# Side-chain replacements in a nanobody against lactoylglutathione lyase

The target is lactoylglutathione lyase from an Actinomycetes bacterium.

Target sequence: MKPVGVQHVSIGVHDLAASITFYNLLGMTVDPSRPTFSVDGAWMQAGAQQVHLILTEKATPGLENHFAVIVDDLEACLNELGEQGVDAFRLNHVQGAGRQAFINDPSGNVIELNQPD

Starting nanobody, numbered sequentially along the chain: QVQLQESGGGLVQAGGSLRLSCAASGHTSNLEPMGWFRQAPGKEREFVGAILVLLGKASYADSVKDRFTISRDNAKNTVYLEMNNLKPEDTAVYYCAAKVRGRNGFGSYRGFGYWGQGTQVTVSS

All structures and changes in binding described here are computed predictions, not measurements.

## CDR2 and CDR3 along target residues 87 to 102

The binder's Ala50 and Ser59 rest against target Phe89, and Ser59 hydrogen-bonds to the backbone of target Arg90. With p.Ala50Ile and p.Ser59Gly, would you call the mutant a stronger or weaker binder?

Weaker, by prediction, and no reliable binding pose emerges. Isoleucine may crowd Phe89, and glycine has no hydroxyl to offer Arg90, but their effects cannot be separated.

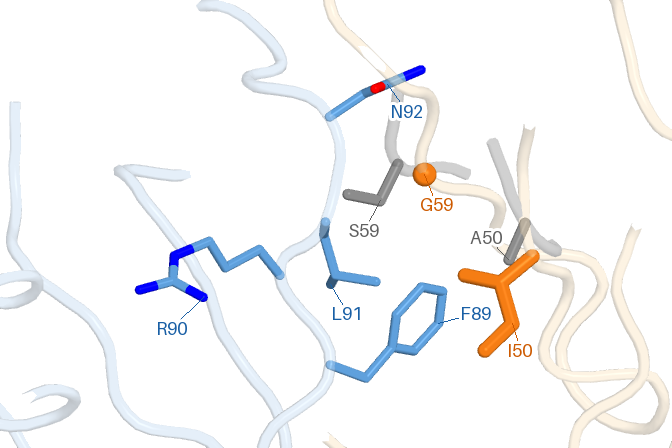
Replacements p.Ala50Ile and p.Ser59Gly beside target Phe89 and Arg90, with old side chains gray, new ones orange and target residues blue. Each close-up shows one of several predicted models, with close polar atoms joined by dashes; some don't hold up in repeat predictions, and the text doesn't count them.

Binder Leu52 touches target Leu63, Phe89 and Phe102, while binder Lys57 lies against target Leu91 and Phe102. Are p.Leu52Phe and p.Lys57His together expected to increase affinity?

No; a decrease is expected, so the starting design stays. The mutant cannot be placed with confidence, perhaps because rigid rings fit less readily than the flexible chains they replace.

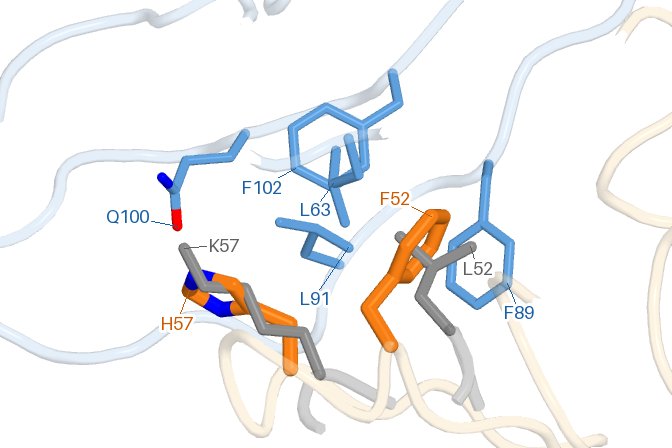
Replacements p.Leu52Phe and p.Lys57His near target Leu63, Phe89, Leu91 and Phe102.

Binder Lys57 still meets target Leu91 and Phe102, and Gly107 in CDR3 grazes target Asp87 and Ala88. Is p.Lys57Ser with p.Gly107Arg predicted to strengthen or weaken binding?

It is predicted to strengthen it greatly, and this becomes the best design so far. The binder shifts: Ser57 touches Leu91 and hydrogen-bonds to the backbone of target Asn92, while Arg107's backbone bonds to Asp87. Binder Arg101 also gains a salt bridge to target Glu64. These polar links may explain the gain, though neither replacement can claim it alone.

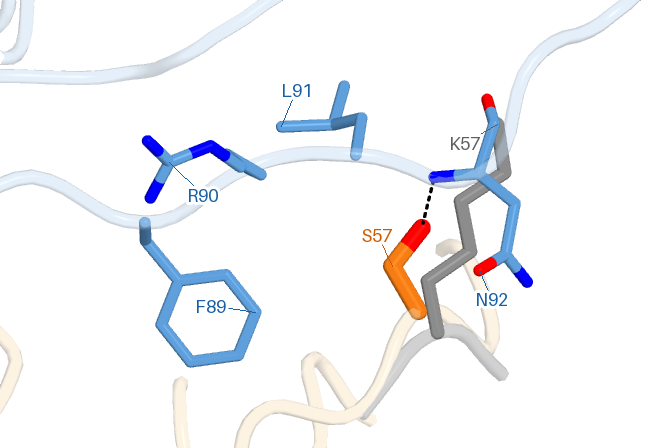
Replacement p.Lys57Ser near target Leu91 and Asn92, with the old binder laid onto the new pose.

Binder Gly56 brushes target Asn92, next to Ser57's hold on Leu91 and Asn92. Can you tell me whether binding gets worse or better with p.Gly56Pro and p.Ser57Asn?

Worse, the prediction suggests. Asn57 keeps serine's contacts, but Pro56 finds no lasting partner and binder Leu55 leaves target Phe102. Proline may constrain a turn that needs glycine's flexibility, although asparagine could also contribute.

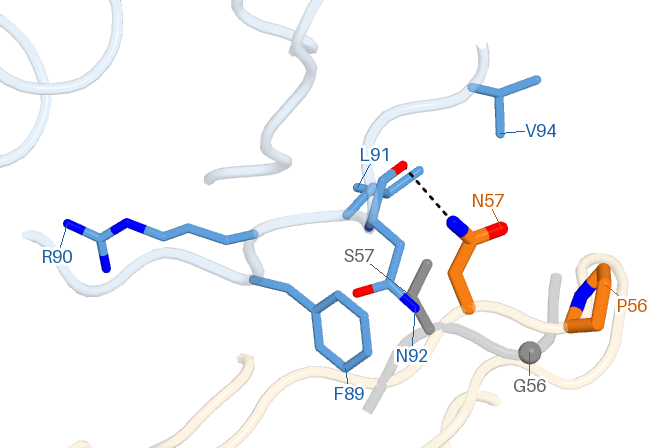
Replacements p.Gly56Pro and p.Ser57Asn near target Leu91, Asn92 and Val94.

## CDR3 at the target's strand and neighboring loop

Binder Phe106 nestles among target Phe89, Phe102, Ile103, Asn104 and Val110, with its backbone bonded to Asp87. So if I introduce p.Phe106Ile, does binding go down?

Yes, predicted binding drops sharply, leaving no trustworthy pose. Isoleucine is hydrophobic too, but its short, branched shape probably cannot cover the surface that a flat ring does.

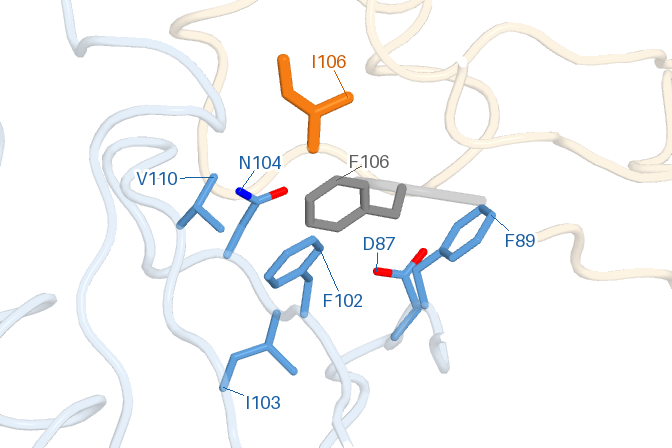
Replacement p.Phe106Ile, laid onto the earlier design's pose, among target Phe89, Phe102 and Val110.

Binder Arg107 hydrogen-bonds through its backbone to target Asp87. If p.Arg107Lys were made, would you call the result a stronger or weaker binder?

Neither; predicted binding is comparable, and arginine stays. Lys107 makes the same bond, with its charge near the likewise positive target Arg90. The swap is probably tolerated because it preserves the charge and the bond uses the main chain.

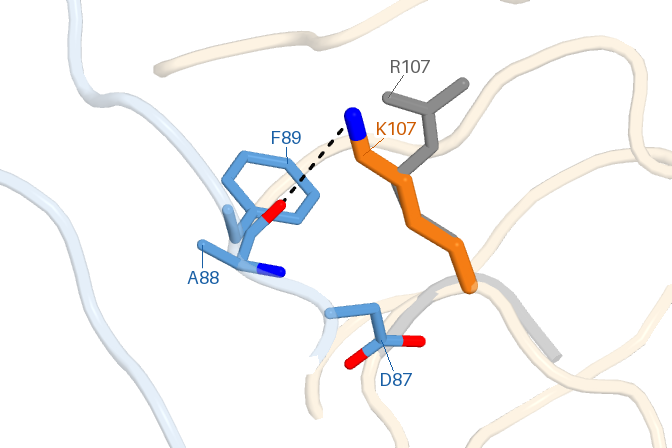
Replacement p.Arg107Lys beside target Asp87, Ala88 and Phe89.

Binder Ala50 now only skims target Phe89, while Phe106 covers the target patch around Phe89, Phe102 and Val110. Are p.Ala50Phe and p.Phe106Tyr expected to increase affinity?

No; a large decrease is expected, and the binder's placement becomes uncertain. A ring at position 50 may not fit, or tyrosine's hydroxyl may be costly to bury in a largely nonpolar patch.

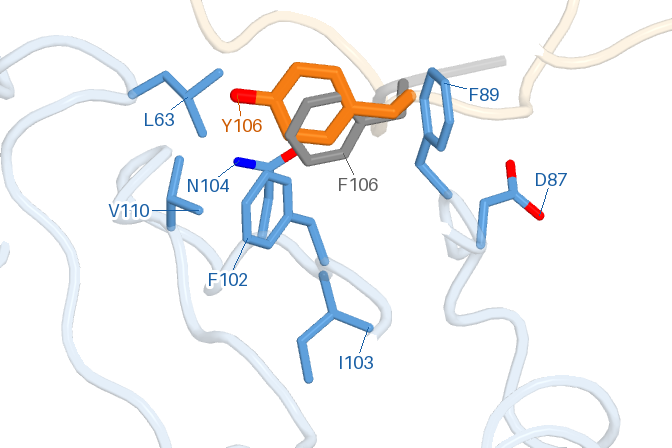
Replacement p.Phe106Tyr among target Leu63, Phe89, Phe102 and Val110.

Binder Phe106 reaches from target Phe89 across to residues 102 to 104 and Val110. Is p.Phe106Val predicted to strengthen or weaken binding?

It is predicted to weaken it. Val106 keeps the backbone bond and touches target Asp87, Ala88 and Phe89, but no longer reaches the strands. Binder Arg101's salt bridge also disappears. Losing the ring again seems costly, though the contacts do not explain why valine fares less badly than isoleucine.

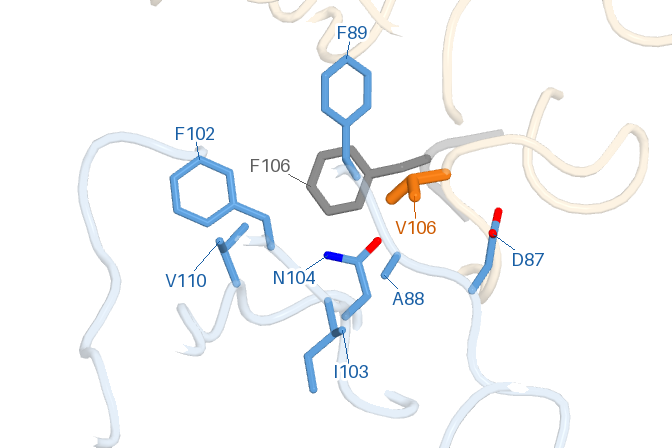
Replacement p.Phe106Val with target Asp87, Ala88, Phe89 and Phe102.

## CDR2 around target Phe89

Binder Leu52 sits against target Phe89, Leu91 and Phe102. Can you tell me whether binding gets worse or better with p.Leu52Tyr?

Most likely neither, going by the prediction, so leucine remains. Tyr52 trades Leu91 for target Leu63 and stays on the phenylalanines. Its ring apparently supplies equivalent nonpolar packing.

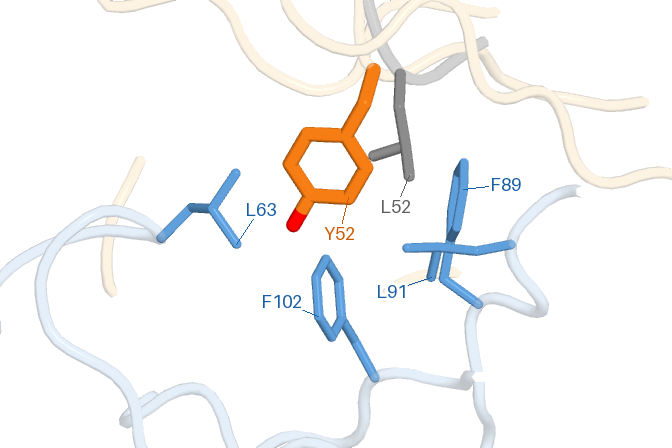
Replacement p.Leu52Tyr among target Leu63, Phe89, Leu91 and Phe102.

So if I introduce p.Leu52Arg instead, where leucine meets target Phe89, Leu91 and Phe102, does binding go down?

Yes, it is predicted to drop steeply, and no convincing pose is found. These hydrophobic neighbors probably cannot compensate for burying a charge.

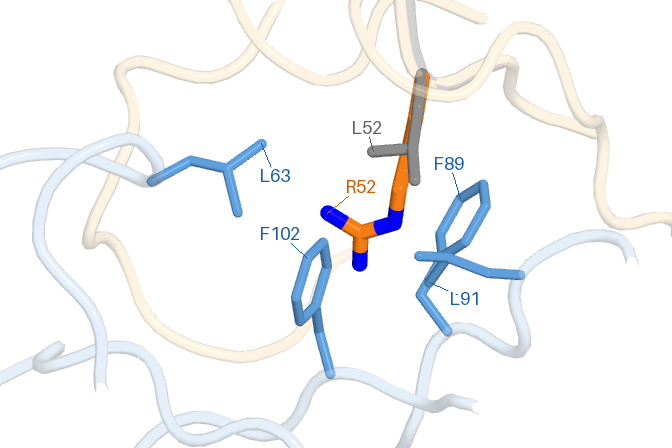
Replacement p.Leu52Arg, laid onto the earlier design's pose, near target Phe89, Leu91 and Phe102.

In the best design so far, binder Ser59 contacts only target Phe89. Would you call the p.Ser59Asp mutant a stronger or weaker binder?

Stronger, as computed, and the replacement is carried forward. Asp59 stays on Phe89, leans against target Arg90 and hydrogen-bonds to its backbone. A negative charge plausibly suits that arginine's surroundings, although no salt bridge is seen.

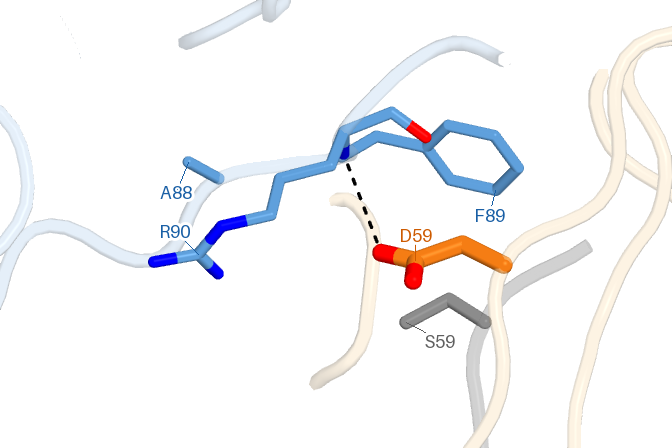
Replacement p.Ser59Asp beside target Ala88, Phe89 and Arg90.

## CDR1 near target Leu63 and Phe89

Binder Pro33 rests on target Phe89. Is p.Pro33Val expected to increase affinity?

Yes, an increase is expected, making this the best design so far. Val33 itself hardly reaches Phe89, but binder Glu32 gains a hydrogen bond to the backbone of target Leu63, and binder Leu54 and Leu55 settle against that leucine. The benefit may be indirect, with the loops adjusting once proline is gone.

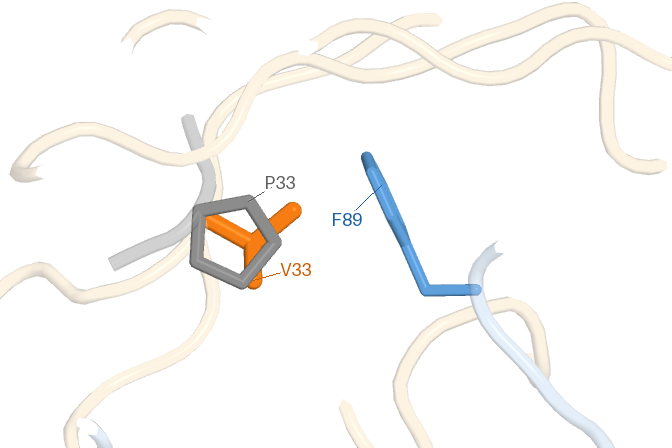
Replacement p.Pro33Val next to target Phe89.

Binder Glu32 now touches target Leu63 and bonds to its backbone. Is p.Glu32Trp predicted to strengthen or weaken binding?

It is predicted to weaken it greatly. Trp32 spreads over target Leu63, Phe102, Ile103 and Asn104, but lacks glutamate's hydrogen bond. The binder moves, and its Ser57 loses the bond to target Asn92. The bulky ring seems to gain local contact at the expense of the overall fit.

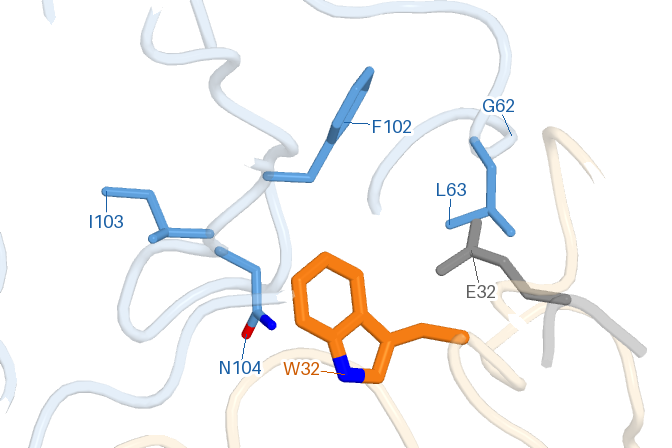
Replacement p.Glu32Trp with target Leu63, Phe102, Ile103 and Asn104.

## The target loops bearing Asn92 and Glu64

Binder Ser57 touches target Leu91 and bonds to the backbone of Asn92. Can you tell me whether binding gets worse or better with p.Ser57Leu?

Worse, according to the prediction. Leu57 still meets Leu91, but its side chain cannot hydrogen-bond, and binder Leu52 loses touch with Leu91. A small polar residue appears to suit this spot better than extra hydrophobic bulk.

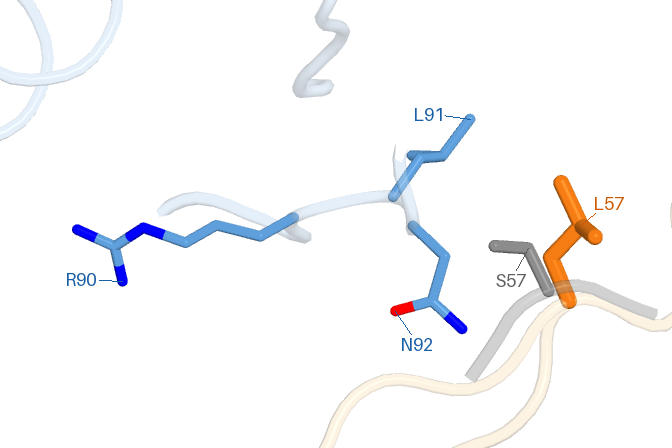
Replacement p.Ser57Leu beside target Arg90, Leu91 and Asn92.

While Ser57 engages target Leu91 and Asn92, binder Arg101 lies on target Gly62 and forms a salt bridge with Glu64. So if I introduce p.Ser57Phe and p.Arg101Leu, does binding go down?

Yes, predicted binding falls a long way. Phe57 touches target Leu91, Asn92 and Val94, and Leu101 stays on Gly62, but the hydrogen bond and salt bridge are gone. Both losses may matter, in unknown shares.

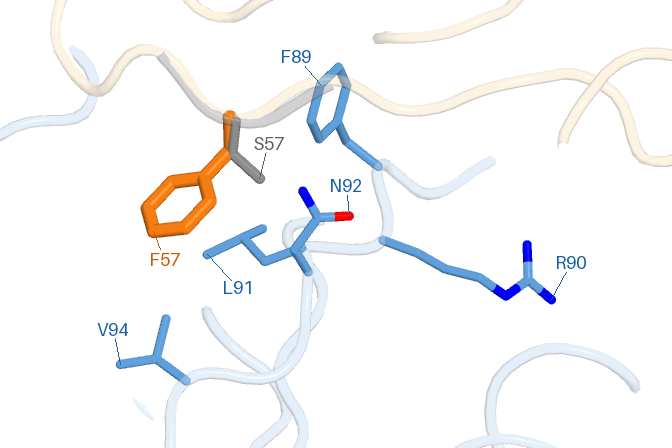
Replacement p.Ser57Phe near target Leu91, Asn92 and Val94.

## The interface as a whole

The best design overall carries p.Pro33Val, p.Lys57Ser, p.Ser59Asp and p.Gly107Arg. It is predicted to bind far better than the starting nanobody, with a confidently modelled interface.

Its sequence: QVQLQESGGGLVQAGGSLRLSCAASGHTSNLEVMGWFRQAPGKEREFVGAILVLLGSADYADSVKDRFTISRDNAKNTVYLEMNNLKPEDTAVYYCAAKVRGRNGFRSYRGFGYWGQGTQVTVSS

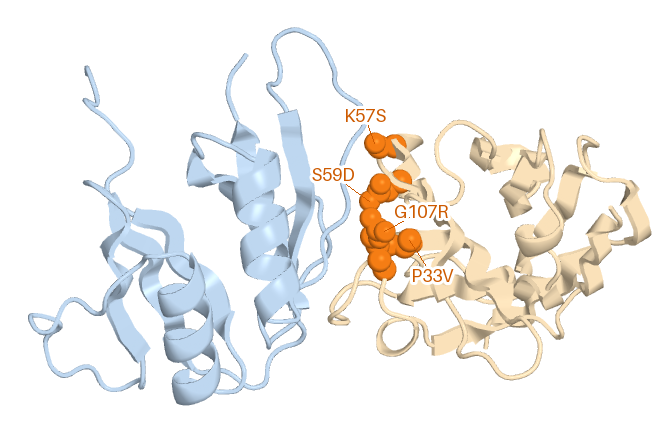
The final complex, with the target pale blue, the binder pale orange and side chains that differ from the start as orange spheres.

The predictions favor a hydrophobic center over target Phe89 and Phe102, supplied by phenylalanine at binder position 106 and leucine or tyrosine at 52. Around it they favor polar binder residues: Ser57 for the backbone of target Asn92, Asp59 for Arg90, Glu32 for the backbone of Leu63 and, less certainly, Arg101 for Glu64. Valine is preferred to proline at binder position 33, while arginine and lysine serve about equally at 107.

They disfavor a positive charge at 52, smaller branched side chains at 106, and trading hydrogen bonds at 32 or 57 for hydrophobic bulk. Larger residues at 50 and proline at 56 also warrant caution, though these are tested only alongside other replacements.